The starting design is an 80-residue minibinder that rests two helices and a loop against a helix-turn-helix transcriptional regulator from Actinomycetes.

Target: MEQRPDNRADIRDFLASRRAKITPEEVGLPSGGRRRVPGLRREEVAVLAGVSTEWYTRLEKGHISGVSEEVVEAVARALRLNEEERTYLFDLARAARPAHRAPAPRARADDRGGR

Starting binder: GLSKEEAEEVYQKLLEEISKILSNSDPDKNGKEQFDKFVELAKKHGLDKAVERLEKVKNSENPFQKGAILLFRAIYSESQ

In silico complex, binder last:
Amino acid sequence: MEQRPDNRADIRDFLASRRAKITPEEVGLPSGGRRRVPGLRREEVAVLAGVSTEWYTRLEKGHISGVSEEVVEAVARALRLNEEERTYLFDLARAARPAHRAPAPRARADDRGGR
Amino acid sequence: GLSKEEAEEVYQKLLEEISKILSNSDPDKNGKEQFDKFVELAKKHGLDKAVERLEKVKNSENPFQKGAILLFRAIYSESQ
């Protein structure tokens, strides 16, 4: 049950891109500190999402297999994703999961007539 | 009050301290115990107004996100 490399790259590129574009002001953080990069620090996203920095960093590197929907929702909220972006992130998370082995993400991959 | 350089150092320390309080991988496991530690952090850093404001958000939607923002803002607003 290993996540595909292109799925990891898509997640990494998406999350890093959104983090770089969102400003501290948009999420209510102070803008007066020293900032060496545009957007939010990984530590700031992690705190806003309610998880550790180390864990968020692995997620941002594209390792989303086995991540709960609650975490995906929290990250979407922390990054102020709009509806389309949120749907895309959830789709990437679902694509990282084996469709045939568990009802999460759903039983759709096993949806044959008679269920 | 704190210089701008000192405020940034406290901000970075606050980021680390909050990260240690929060659940590693499950935001739904953050509960009363973790929120009480946010209040303790505000007291540790002398952020008296933040302590009062944390009480107002503790039962709101997304209290940990709101609480963290309050603490970060307080470093600059209360430390000037």
């Amino acid at each position: 049950m290993e996540q595909r490399p292109d799925n990891r790259a898509d997640i990494r590129d998406f999350l890093a891109s959104r983090r770089a574009k969102i400003t501290p002001e948009e999420v209510g953080l102070p803008s007066g500190g020293r900032r060496r990069v545009p957007g939010l620090r990984r530590e700031e996203v992690a705190v806003l999402a309610g998880v550790s920095t180390e864990w968020y960093t692995r997620l941002e590197k594209g390792h989303i297999s086995g991540v709960s929907e609650e975490v995906v929702e929290a990250v979407a909220r922390a990054l102020r994703l709009n509806e389309e972006e949120r749907t895309y992130l959830f789709d990437l998370a679902r694509a990282a999961r084996p469709a045939h082995r568990a009802p999460a993400p759903r039983a759709r991959a096993d949806d044959r007539g008679g269920r | 009050g704190l210089s701008k350089e000192e405020a940034e150092e406290v901000y970075q320390k606050l980021l680390e301290e909050i990260s240690k309080i929060l659940s590693n991988s499950d935001p739904d496991k953050n509960g009363k115990e973790q929120f009480d530690k946010f209040v303790e952090l505000a007291k540790k850093h002398g952020l008296d107004k933040a302590v009062e404001r944390l009480e107002k958000v503790k039962n709101s939607e997304n209290p940990f996100q709101k609480g963290a923002i309050l603490l970060f803002r307080a470093i600059y607003s209360e430390s000037q």

All structures and binding outcomes here come from prediction, not experiment. The binder's helix 1 runs past target R41, E44 and V47, the loop after it follows target G50 and S52, and helix 4 covers target G28 to P30 and L48. Each round applies its swaps to the parent, the best design so far. Swaps always name binder residues.

Round 1 makes S23D+K66A, and predicted binding is badly compromised. Binder S23 shares a backbone hydrogen bond with target S52, whereas aspartate only grazes it. The pose shifts and neighbouring hydrogen bonds break. Position 66 has no steady contact either way, so suspicion falls on the loop swap.

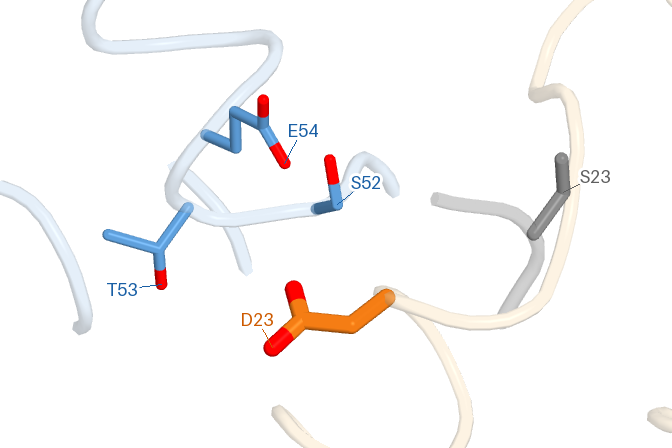
S23D near target S52, T53 and E54, with the old binder overlaid on the new pose (old side chain gray, new orange, target blue). These views use one predicted model apiece and draw its polar contacts as dashes; the description keeps to bonds found in a majority of the models.

The K4L+S23N variant of round 2, modelled with the target, is seemingly a weaker binder. Position 4 stays off the interface, while asparagine also loses the backbone bond to target S52. Serine's small size may help this loop lie close.

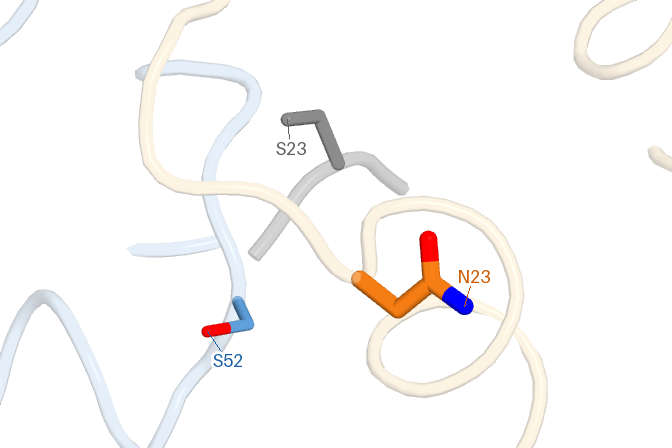
S23N beside target S52, with the old binder overlaid on the new pose.

With Q65I+I69V in round 3, recognition of the target is expected to deteriorate sharply. Both original residues lean on target L48, and binder I69 also reaches target G28. Neither replacement keeps a steady contact, and the pose moves. The shorter side chains may simply fail to reach.

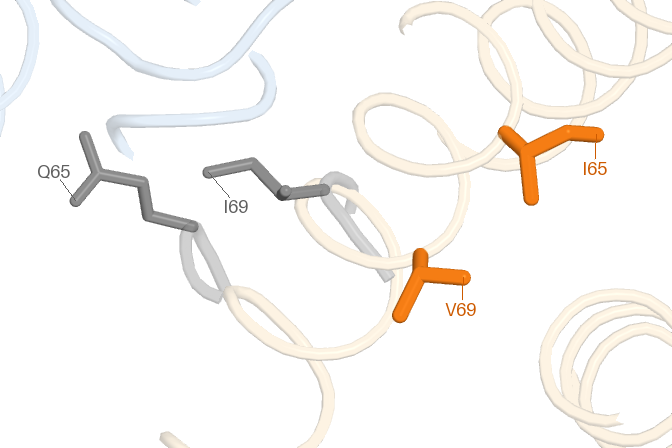
I69V and Q65I, with the old binder overlaid on the new pose and no target residue near enough to draw.

For E8T+R73I in round 4, computed binding falls far below the parent's. Threonine cannot make the salt bridge from binder E8 to target R41. Isoleucine at 73 meets target L29 but gives up arginine's hydrogen bond to the target G28 backbone. The binder shifts, plausibly because polar anchors go from both helices.

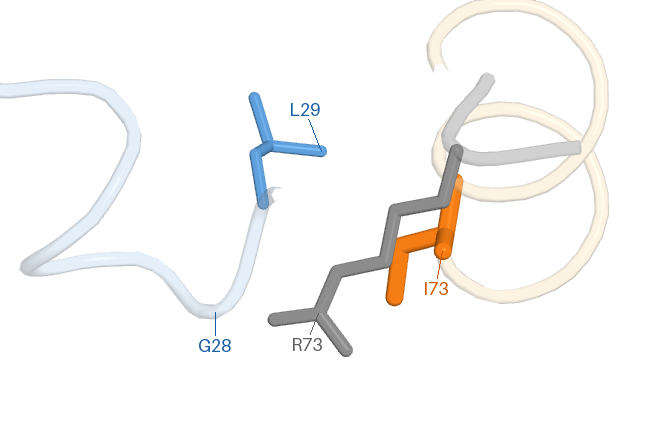
R73I by target G28 and L29, with the old binder overlaid on the new pose.

With E8Y+Q65I in round 5, the modelled hold on the target loosens greatly. Tyrosine trades the salt bridge for packing against target P30 and R34, and isoleucine again leaves target L48. The pose changes, and the new aromatic contact apparently cannot cover the losses.

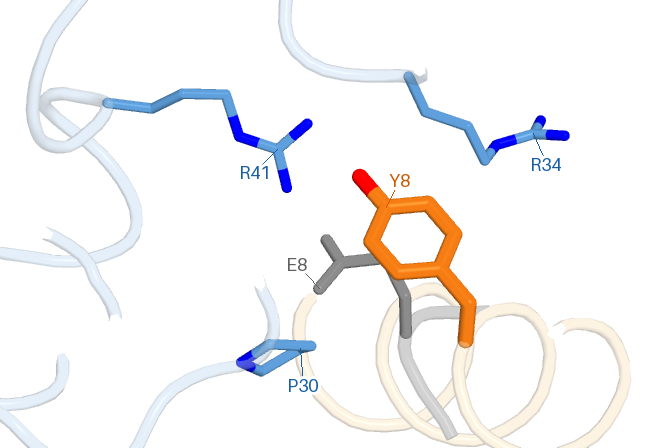
E8Y among target P30, R34 and R41, with the old binder overlaid on the new pose.

It would seem that E8D+Q65N, in round 6, leaves predicted affinity higher. Aspartate exchanges the salt bridge to target R41 for a hydrogen bond to the target G33 backbone. Position 65 goes from packing on target L48 to bonding with its backbone. Short polar residues may suit these exposed stretches of main chain, though neither swap is tested alone. This variant becomes the parent.

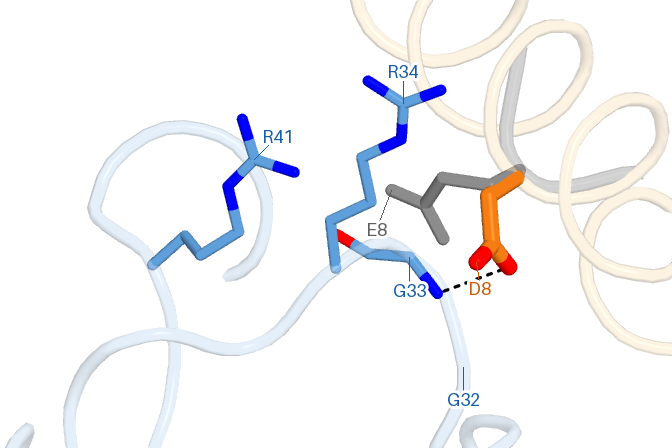
E8D with target G32, G33, R34 and R41.

Round 7 makes Q12L+I69V, and binding is probably much weakened in the model. Leucine touches target R41 but cannot supply glutamine's hydrogen bonds to it and to target E43. Valine once more loses target G28 and L48, and the pose shifts.

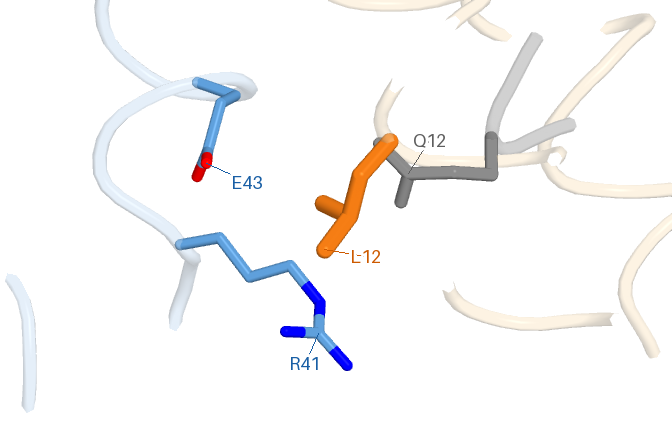
Q12L with target R41 and E43.

The K4R+F64V variant of round 8 is modelled as a far weaker binder. Neither original residue has a steady contact, and the replacements only brush target G33 and G50. Binder D8 and S23 lose contacts elsewhere, but the swapped positions' own contacts do not explain the drop.

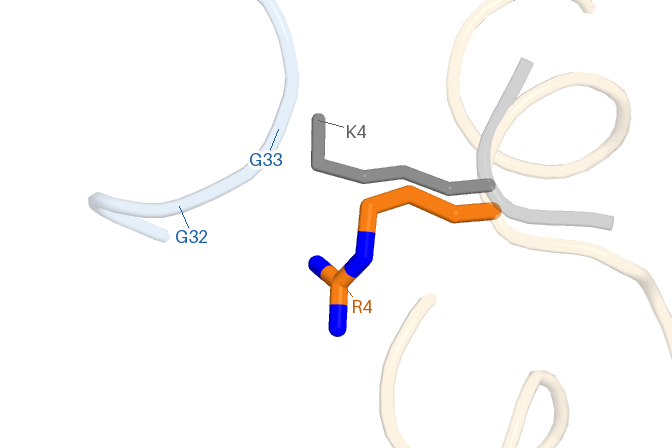
K4R near target G32 and G33.

With Y11E+P27H in round 9, predicted recognition deteriorates severely, and no reliable pose emerges. In the parent, binder Y11 lies against target P30 and hydrogen-bonds to target E44, while binder P27 nestles against target G50, V51 and V71. Glutamate would bring like charge toward target E44, and histidine may fit the proline's niche poorly.

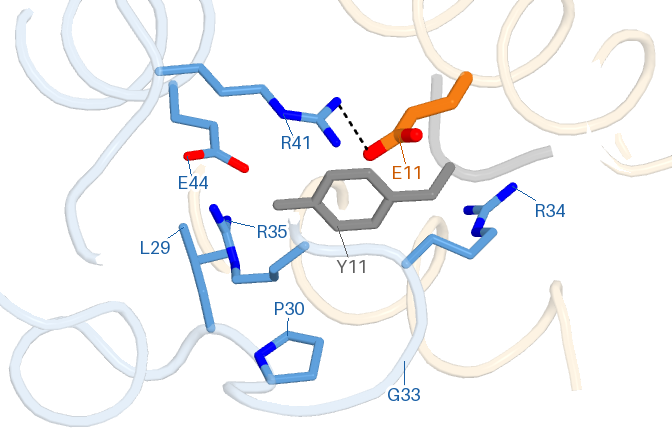
Y11E with target L29, P30, R41, E44 and nearby residues.

For D26I+F72H in round 10, computed binding again falls steeply, and the model cannot place the binder with confidence. Binder D26 sits by target E70 and V71, and binder F72 covers target L29, P30 and V47. A polar histidine on that hydrophobic patch seems the likelier cause.

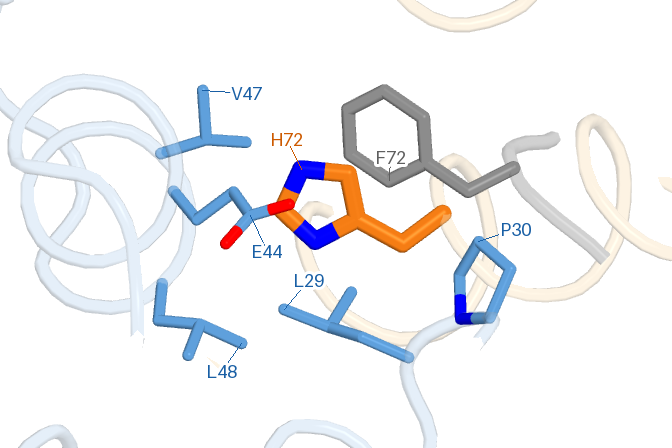
F72H with target L29, P30, E44, V47 and L48.

With D26H+I69L in round 11, the predicted hold loosens. Histidine removes a like charge near target E70 and still touches target V71. Leucine keeps target G28 and L48 and adds L29. These changes look harmless, so the contacts leave the result unexplained.

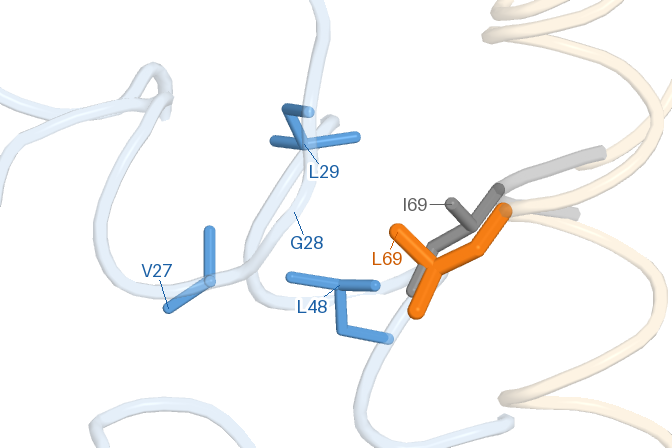
I69L with target V27, G28, L29 and L48.

Round 12, Y11T+L15R, appears to leave modelled affinity much lower, with no dependable pose. Threonine lacks the ring and reach that binder Y11 brings to target P30 and E44. Binder L15 lies against target E43 and E44, and arginine's complementary charge does not rescue the pair. Nonpolar surface may matter more here than charge.

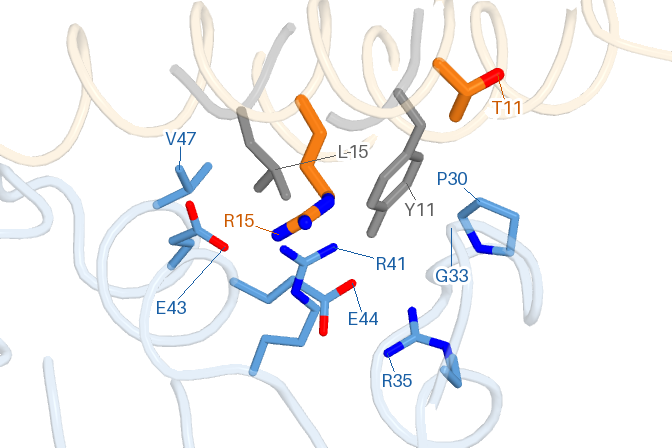
L15R and Y11T laid onto the earlier pose, near target P30, E43, E44 and V47.

Round 13 makes I21A+L22F, and predicted binding improves. Position 21 has no steady target contact before or after. Phenylalanine keeps leucine's contacts with target G50 and V51, leaving V47 for S52. Binder S23 loses its backbone bond, but binder N24 now engages target S52, E54 and R58. The ring may be reseating the loop, and both swaps pass into the parent.

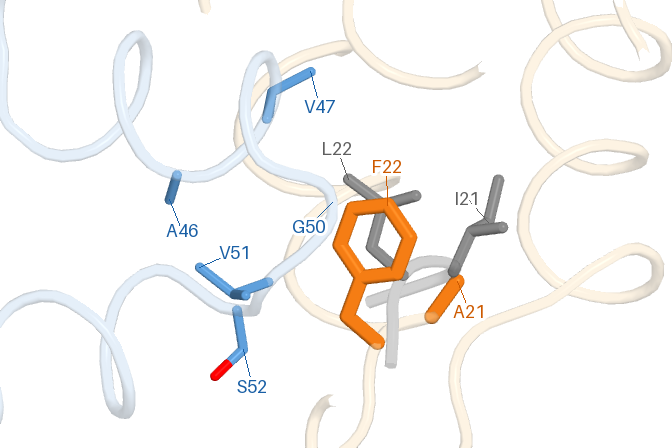
L22F and I21A with target A46, V47, G50, V51 and S52.

The K4R+A68V variant of round 14 is seemingly a much weaker binder in the model. Position 4 only skims the target either way, and valine meets target V47 and L48 just as alanine does. Binder N24, however, loses its new contacts. The extra bulk at 68 may be to blame, though the local contacts do not show it.

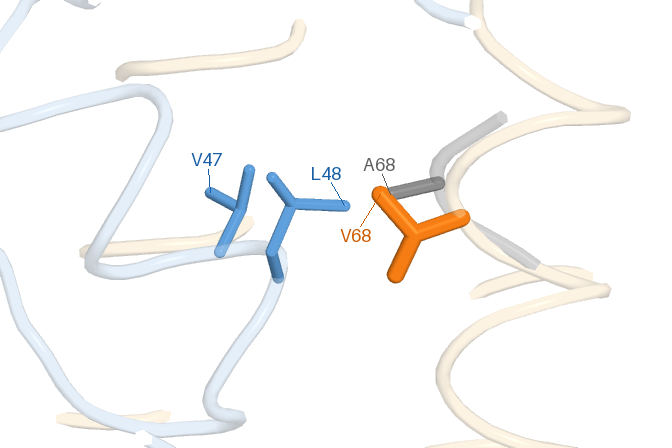
A68V against target V47 and L48.

With Q12D+K66E in round 15, recognition is expected to improve. Glutamine's hydrogen bond to target R41 becomes a salt bridge, and the aspartate also touches target G33 and bonds to the target R34 backbone. Binder Y11 gains contact with target G32 and G33. Position 66 remains off the interface, so an acid in this arginine-rich region is the likelier reason. The pair is carried forward.

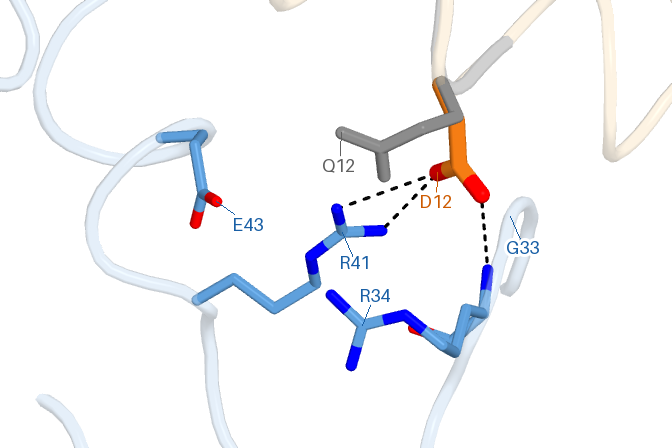
Q12D with target G33, R34, R41 and E43.

For I18E+S19G in round 16, computed binding drops far below the parent's. Glutamate still meets target V47, but now sets a charge against a nonpolar side chain. Glycine loses serine's hydrogen bonds to target T53 and may also destabilize the helix end.

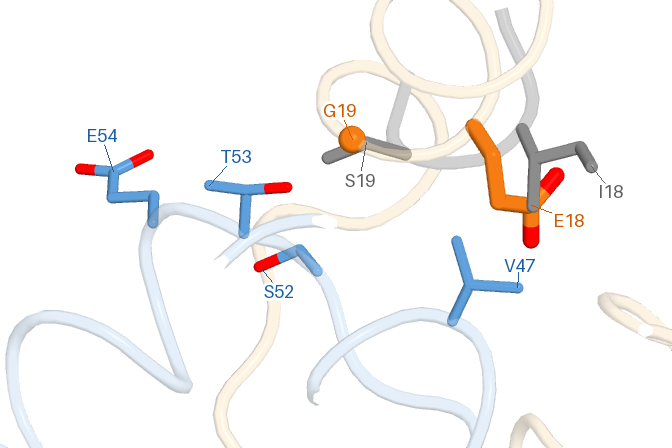
S19G and I18E with target V47, S52, T53 and E54.

With D12V+N62Q in round 17, the modelled hold loosens. Valine keeps contact with target G33 but forfeits the bonds to target R34 and R41. Glutamine still rests on target R77, without asparagine's hydrogen bond. Packing alone seems a poor substitute for these polar links.

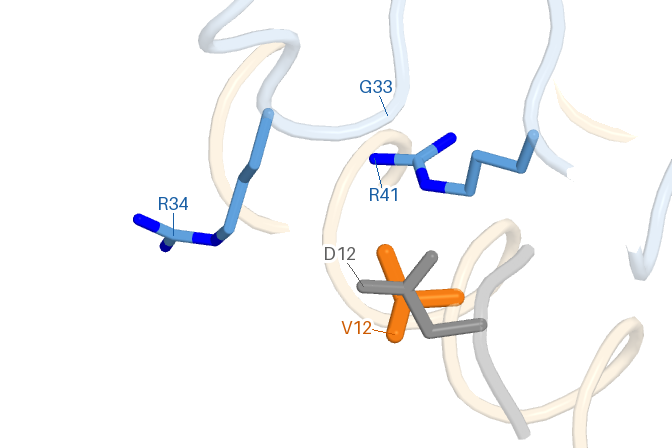
D12V with target G33, R34 and R41.

The best design is the round 15 variant, carrying E8D+Q12D+I21A+L22F+Q65N+K66E. It has a confidently modelled interface and is predicted to bind far better than the start.

Final binder: GLSKEEADEVYDKLLEEISKAFSNSDPDKNGKEQFDKFVELAKKHGLDKAVERLEKVKNSENPFNEGAILLFRAIYSESQ

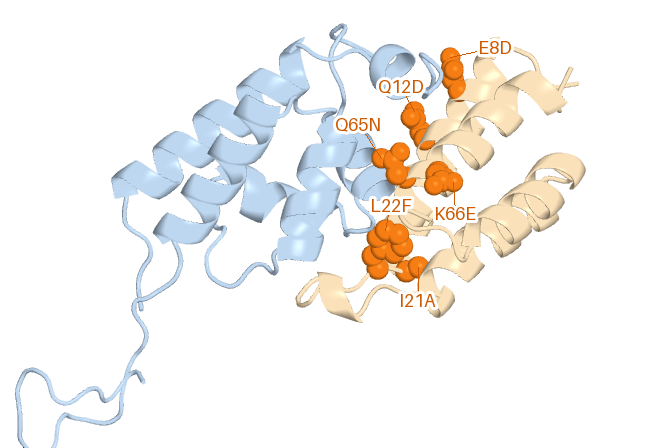
The final complex, with the target pale blue, the binder pale orange and side chains that differ from the start as orange spheres.

The predictions favor a hydrophobic centre with short polar residues around it. On the binder, aromatic Y11 and F72 cover target P30, while L15, I18, A68 and I69 provide nonpolar contact with target V47 and L48. In the loop, F22 and P27 lie against target V51. Around these, aspartates at binder positions 8 and 12 bond to the backbone of target G33 and R34, with D12 also pairing with target R41. Binder S19, N24, N62, N65 and R73 hydrogen-bond to target T53, S52, R77, L48 and G28 respectively.

The predictions disfavor losing the ring at binder position 11, putting polar residues at 18 or 72, enlarging 23 or 68, shortening 69, and placing hydrophobic residues at 8, 12 or 65. Because every round changes two positions, each of these preferences is an inference from paired swaps.